The site on the peptidase C3 domain of the Beet ringspot virus RNA1 polyprotein posed a mixed chemical problem. Hydrophobic side chains lay among glycines, asparagines and charged residues, so a binder had to cover nonpolar surface while satisfying the polar groups it shielded from water. All structures described here were predicted, and each binding outcome was computed from them rather than measured.

Target sequence: AYAKSQAGDGLLPAARFVCCYLSTGGGFVSAMQYKNKSVRMTRHQALRFQEGEQLTVIFSSTGESQLIRWHKYMMREEPGSEIVTWLAPSLPSLSPDLKDLFLEDKEVDLPNHFKTIGYVLRVDNTAFHYDLLDTYAAVDKTPLPLKGVVGNELYLHEIPEKITFHYESRNDDCGMIILCQIKGKMRVVGMLVAGKDKTSWADIMPPNTL

Starting minibinder, 67 residues: MQELLEAFEEIARTSKSKYVRYIAREQVKAVKAALGLSPEAKRAFMAKSREIIKFLRENDDEDIRMN

Predicted structure:
């Protein structure tokens, strides 16, 4: 189990507790626990894992960890999305208290501009903590090309629209969840996928597609 | 393999793009890890690495968006 960093935790929204962290000898991924015993993460980071590789999955809700084997056939993708869903039946169920965080309805309208709060789980040594983002965001309905390298291969993907916000992201910030208040409740609406200088971009969280 | 190391190290030292320098440093680690591969696997690794080097040099001044 990992010890929890207590910096500022008492005032933070409960949404931070869906954050999780996937670690292996060759790298790590910041991610989000989701419903139906699954984890959501960025596609480009998921593609770094090797078939059958054991991952240490660290859950922010409990501070516990679990070894789970990665299998590509358990990954679910949506066309045009950089957010993938990994199914792992051995995962713990998400706490019922967190069910309102996820947008289940097609009728949710993300405002064109909104105040956002974001969280990413970080782990060093045997401790974890949250990095917090508090800024303004805008929906941009133009495509975002994603260009880079994953492992030993070029990565070329494009998402049709994105959330843009002021944040000087680090390379390990992909997977940061982005929140928006919708109908009086804080909801997860996106996940950071890219950045340049003091601008960052998140892909819009795909709807309930399990 | 020495040729790949020299190329990635040069890119990591000289690129104007913070992201390209980061990728190059990660590829240096990958080249060092690949020294133990079979000759056939090394040839495949080298071909892919040359493709990455070309990409990084061609995008030296561009905004390569972070994944």
């Amino acid at each position: 189990a990992y010890a929890k960093s207590q910096a500022g935790d008492g005032l933070l929204p409960a949404a931070r507790f869906v954050c999780c962290y996937l670690s292996t000898g060759g790298g790590f991924v910041s991610a989000m626990q989701y419903k139906n015993k699954s984890v959501r993460m960025t596609r480009h980071q998921a593609l770094r894992f090797q078939e059958g590789e054991q991952l240490t999955v660290i859950f922010s809700s409990t501070g516990e960890s679990q070894l789970i084997r990665w299998h590509k056939y358990m990954m679910r993708e949506e066309p045009g999305s950089e957010i993938v869903t990994w199914l792992a039946p051995s995962l713990p169920s998400l706490s019922p208290d967190l069910k309102d965080l996820f947008l289940e309805d097609k009728e949710v309208d993300l405002p064109n501009h909104f105040k956002t709060i974001g969280y990413v789980l970080r782990v060093d040594n045997t401790a974890f903590h949250y990095d917090l983002l508090d800024t303004y965001a805008a929906v941009d309905k133009t495509p975002l090309p994603l260009k880079g390298v994953v492992g030993n291969e070029l990565y070329l993907h494009e998402i049709p629209e994105k959330i843009t916000f002021h944040y000087e992201s680090r390379n390990d910030d992909c997977g940061m969840i982005i929140l928006c208040q919708i109908k009086g409740k804080m909801r997860v609406v996106g996940m950071l996928v890219a950045g340049k200088d003091k601008t960052s971009w998140a892909d819009i969280m795909p709807p309930n597609t399990l | 393999m020495q040729e790949l190391l020299e190329a990635f190290e040069e890119i990591a030292r000289t690129s104007k793009s913070k992201y390209v320098r980061y990728i190059a440093r990660e590829q240096v680690k990958a080249v060092k890890a690949a020294l133990g591969l079979s000759p056939e696997a090394k040839r495949a690794f080298m071909a892919k690495s040359r493709e990455i080097i070309k990409f990084l040099r061609e995008n030296d001044d561009e905004d390569i968006r972070m994944n």

## Candidate 1

With N67→Y, at the binder's C-terminus, predicted affinity rose. The asparagine had offered only a backbone hydrogen bond to target H44. Tyrosine kept this, added hydrogen bonds to target Q45 and the R170 backbone, and lay against the S169–N171 loop. Its ring probably covered surface that asparagine could not reach. This design became the incumbent.

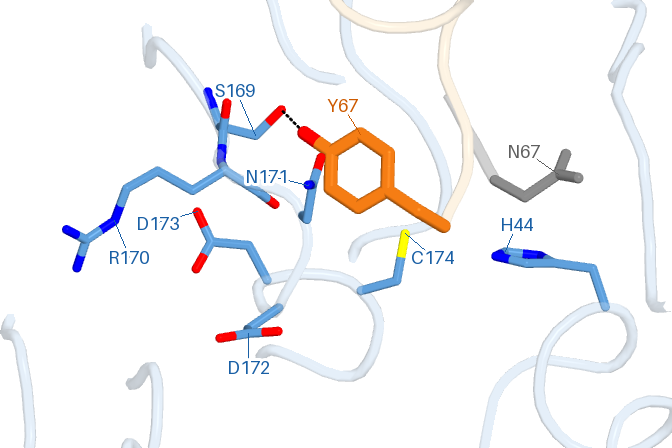
N67→Y, with the old side chain in gray, the new one in orange, and target H44 and S169–C174 in blue. The close-ups each come from a single predicted structure, whose polar contacts are dashed; the text follows the consensus of the predictions, so the two can differ.

## Candidate 2

Y67→H was predicted to be neutral, so tyrosine stayed. Histidine lost the bond to target H44 but remained against S169–N171, reached C174, L192 and A194, and formed hydrogen bonds that included the V193 and G195 backbones. Either polar aromatic ring apparently suited this position.

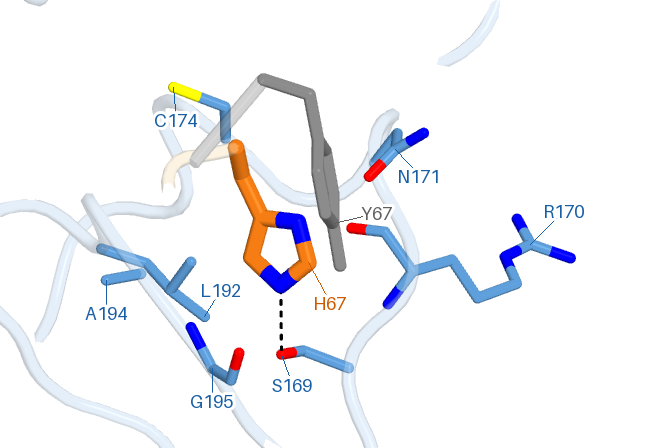
Y67→H among target S169–N171, C174, L192 and A194.

## Candidate 3

Y22→H + K48→V + I64→F came out far behind in the prediction and was discarded. In helix 2, H22 lost tyrosine's contact with target N171. In helix 3, V48 still met target N152 but could not form lysine's salt bridge to E153. In the binder's strand, F64 left target W201 and only grazed K147 and G148. The pose also shifted, and no single change could be blamed.

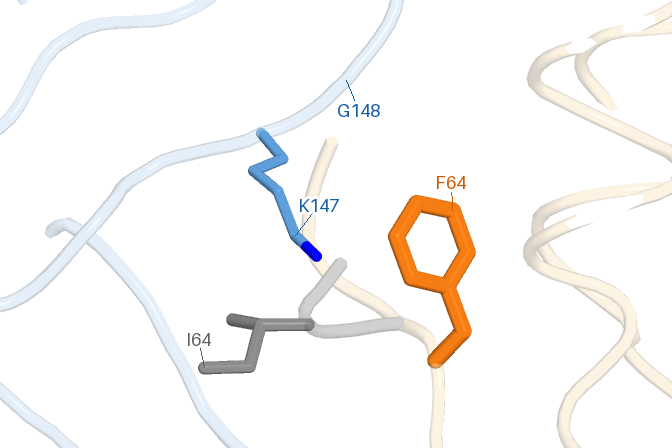
I64→F near target K147 and G148, with the old binder superposed on the new pose.

## Candidate 4

Y67→D was predicted to impair binding and was not kept. Aspartate formed a salt bridge with target R48, but gave up the ring's packing along S169–N171 and sat near the like-charged target D172. Lost packing and repulsion plausibly outweighed the new ion pair.

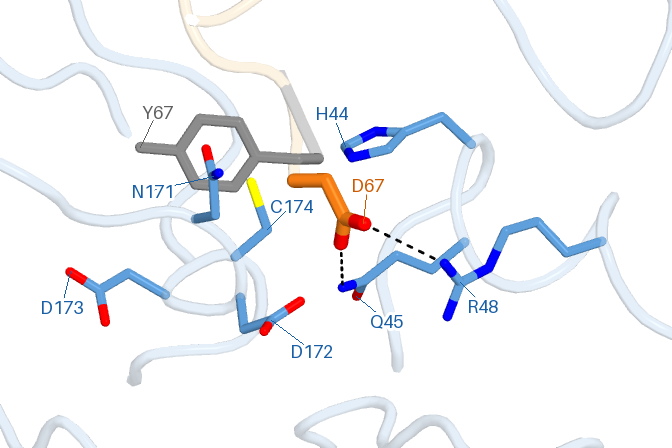
Y67→D beside target Q45, R48, D172 and D173.

## Candidate 5

R65→F, in the strand, left predicted affinity about level, and the incumbent stood. Arginine's main chain had bonded to that of target G195, whereas phenylalanine rested on K196 and W201. Binder Y67 meanwhile lost its contacts with target H44 and R170, so gains and losses may have cancelled.

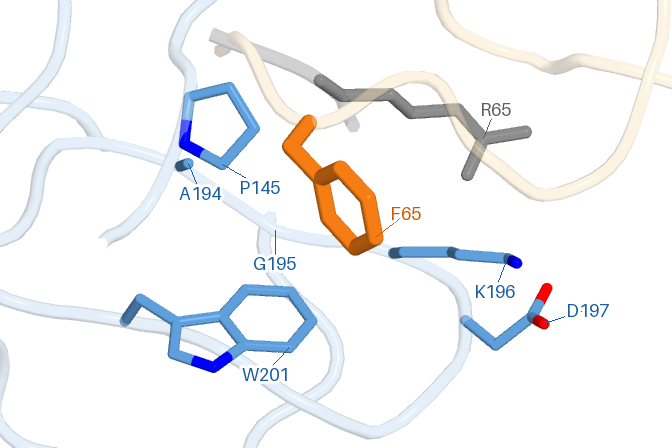
R65→F near target G195, K196 and W201.

## Candidate 6

The predicted effect of Q27→N + F55→E + N59→Y was strongly negative, and the set was rejected. The binder could no longer be placed reliably. Previously, Q27 in helix 2 had bonded to the target G151 backbone, F55 in helix 3 had covered target K147–V149 and L154, and loop residue N59 had brushed K147. A shorter amide or a charge on nonpolar surface could explain the loss, but neither was tested alone.

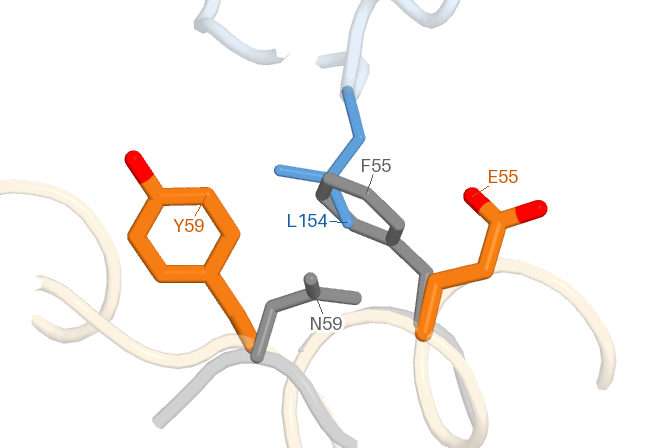
F55→E + N59→Y near target L154, with the old binder superposed on the new pose.

## Candidate 7

Predicted affinity fell with E51→W in helix 3, so glutamate was retained. It had only skimmed target L154, and tryptophan found no lasting partner. Small rearrangements at binder R65 and M66 did not clearly explain the decline.

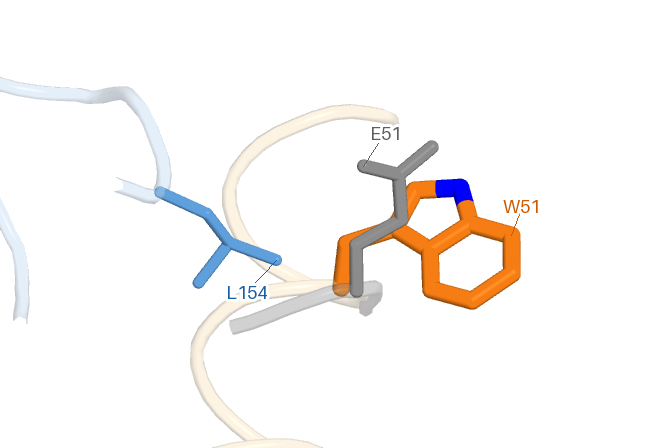
E51→W beside target L154.

## Candidate 8

I52→T, also in helix 3, was predicted to be deleterious and was dropped. Isoleucine had rested against target V149 and N152. Threonine kept the V149 contact and hydrogen-bonded to the N152 backbone, while binder K48 and F55 lost some packing. The polar bond seemingly did not repay the reduced nonpolar bulk.

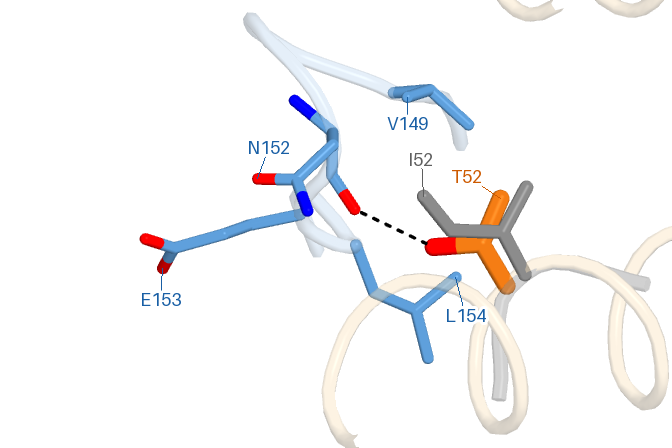
I52→T among target V149 and N152–L154.

## Candidate 9

M66→Y, in the strand, tied with the incumbent in the prediction and was not adopted. Methionine had touched target H44, L146, G148 and Y155. Tyrosine left L146, extended to K147, V150 and A194, and bonded to the V149 backbone. Contacts lost at binder Y22, K48 and Y67 may have offset this wider reach.

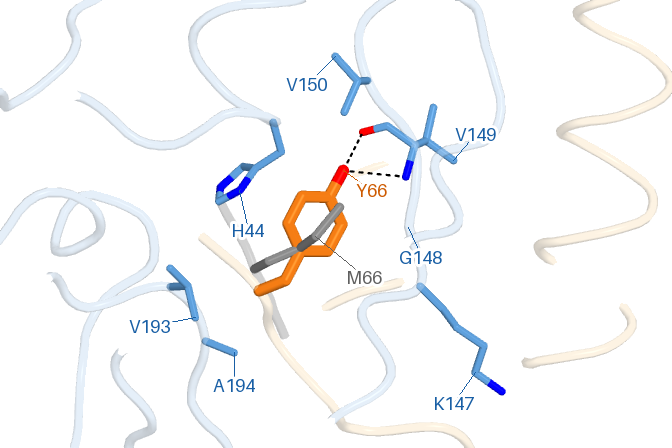
M66→Y among target H44, K147–V150 and A194.

## Candidate 10

With I23→Y in helix 2, predicted affinity fell slightly, and isoleucine stayed. Tyrosine preserved the contact with target V149 and added G148, but binder Y19 and M66 both lost their hold on that glycine. The larger ring may have crowded its neighbours.

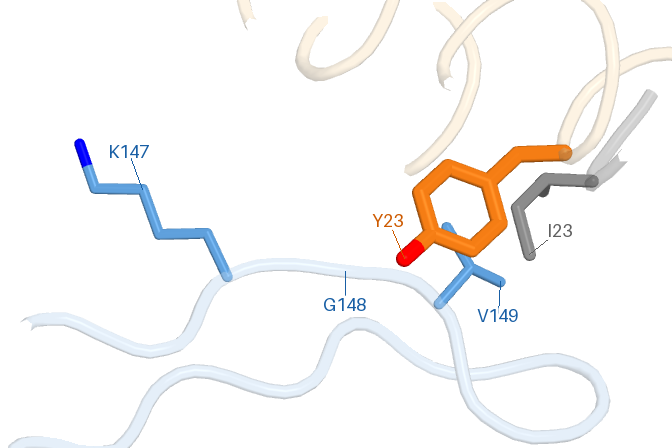
I23→Y against target K147–V149.

## Candidate 11

A44→E + S49→A + D63→N had no appreciable predicted effect and was not carried forward. In helix 3, position 44 remained clear of the target, while A49 gave up serine's hydrogen bond to target N152. Loop residue N63 settled against target K196, which aspartate had scarcely reached. The changes may have been individually minor or mutually compensating.

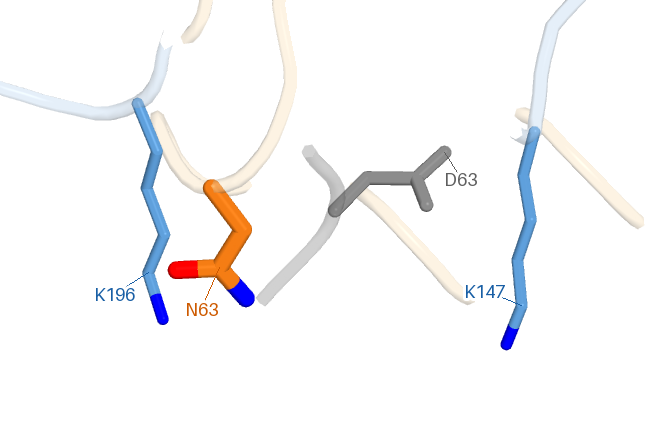
D63→N near target K147 and K196.

## Candidate 12

Q27→V + F55→N + Y67→H was predicted to impair binding severely and was set aside. No dependable binding geometry emerged. Valine could not reproduce glutamine's bond to the target G151 backbone, and asparagine lacked the ring that had covered K147–V149 and L154. Because Y67→H alone had been neutral, the fault probably lay at binder position 27, 55 or both.

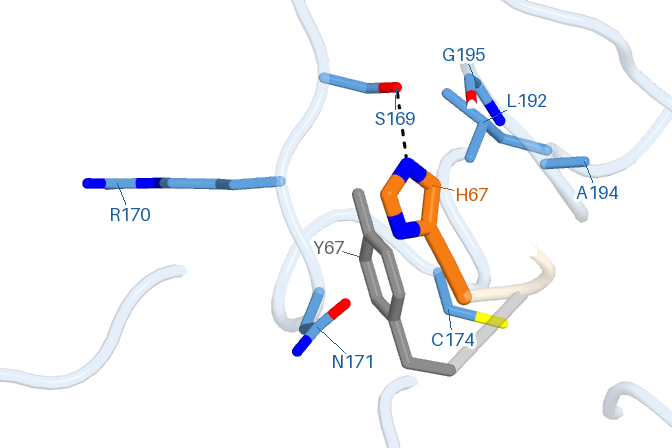
Y67→H with target S169–N171, C174 and A194.

## Candidate 13

I64→T, in the strand, came out ahead in the prediction and joined Y67 in the incumbent. Both side chains lay against target W201. Elsewhere, binder Y19 traded packing on target G148 for a hydrogen bond to the K147 backbone, and binder I52 reached target L154, although binder Y22 and F55 lost some contact. Threonine, β-branched like isoleucine but smaller and more polar, may have let the strand settle better, though the contacts gave no clear cause.

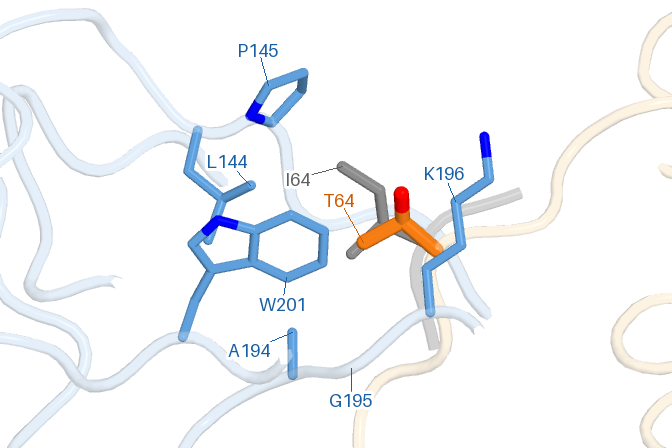
I64→T near target L144, P145 and W201.

## Candidate 14

For K18→S + E51→K + D60→N, the predicted effect was negative, leaving the incumbent in place. Positions 18 (helix 2) and 60 (loop) made no persistent target contact before or after, and position 51 still only grazed target L154. Hydrogen bonds from binder Y19 to target K147 and from binder S49 to target N152 disappeared, while binder F55 gained packing. The effect was presumably indirect and could not be assigned to one change.

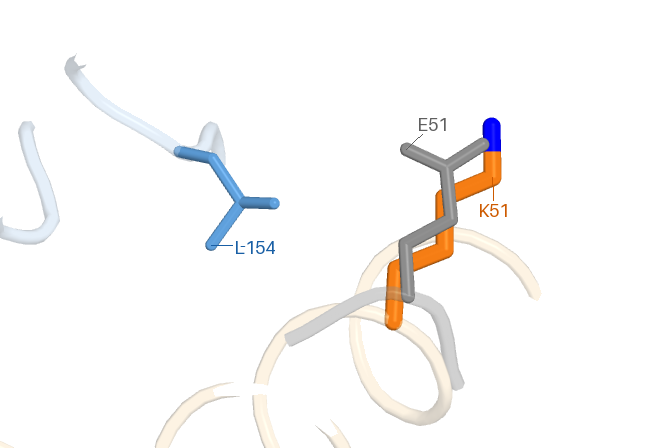
E51→K beside target L154.

## Candidate 15

Y19→N + D60→N + E62→N was predicted to be beneficial, and all three changes were kept. In helix 2, N19 relinquished tyrosine's hydrogen bond to the target K147 backbone. Loop residue N62 now bonded to that backbone, where glutamate had merely leaned on K147, and N60 stayed out of contact. Binder F55 regained target G148, and binder Y67 recovered its backbone bond to target H44. The handover may have seated the C-terminal segment better, but no change was isolated.

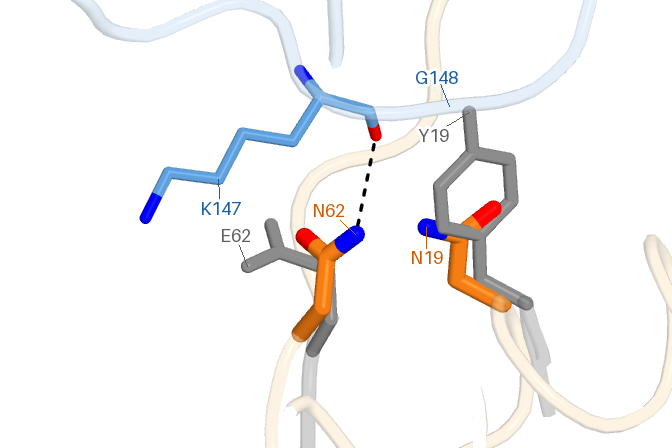
E62→N + Y19→N near target K147 and G148.

## What the predictions favored

The best design was candidate 15, carrying Y19→N + D60→N + E62→N + I64→T + N67→Y. It came out far ahead of the start in the prediction, with a confidently modelled interface.

Final sequence: MQELLEAFEEIARTSKSKNVRYIAREQVKAVKAALGLSPEAKRAFMAKSREIIKFLRENNDNDTRMY

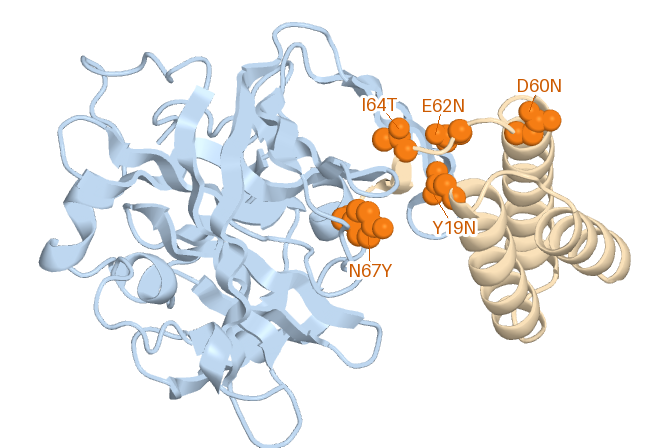
The final complex, with the target in pale blue, the binder in pale orange, and side chains differing from the start as orange spheres.

At the binder's C-terminal end, the predictions favored a polar aromatic ring, tyrosine or histidine, at position 67 against target S169–N171, and threonine at 64 beside target W201. Between them, R65 bonded through its main chain to target G195 and M66 lay against target H44 and Y155, and aromatic replacements brought no predicted gain at either. The best design also used N62 to engage the target K147 backbone.

The helices gripped target K147–L154. Isoleucine was favored over threonine at binder position 52 and slightly over tyrosine at 23, both against target V149. Combined changes suggested, less directly, preserving the binder's F55 ring, its Q27 amide at target G151, and its K48 charge opposite target E153.

The predictions disfavored aspartate at binder position 67, tryptophan at 51 despite its peripheral location, and especially the sets that replaced Q27 with F55 in the same step, or Y22, K48 and I64 together.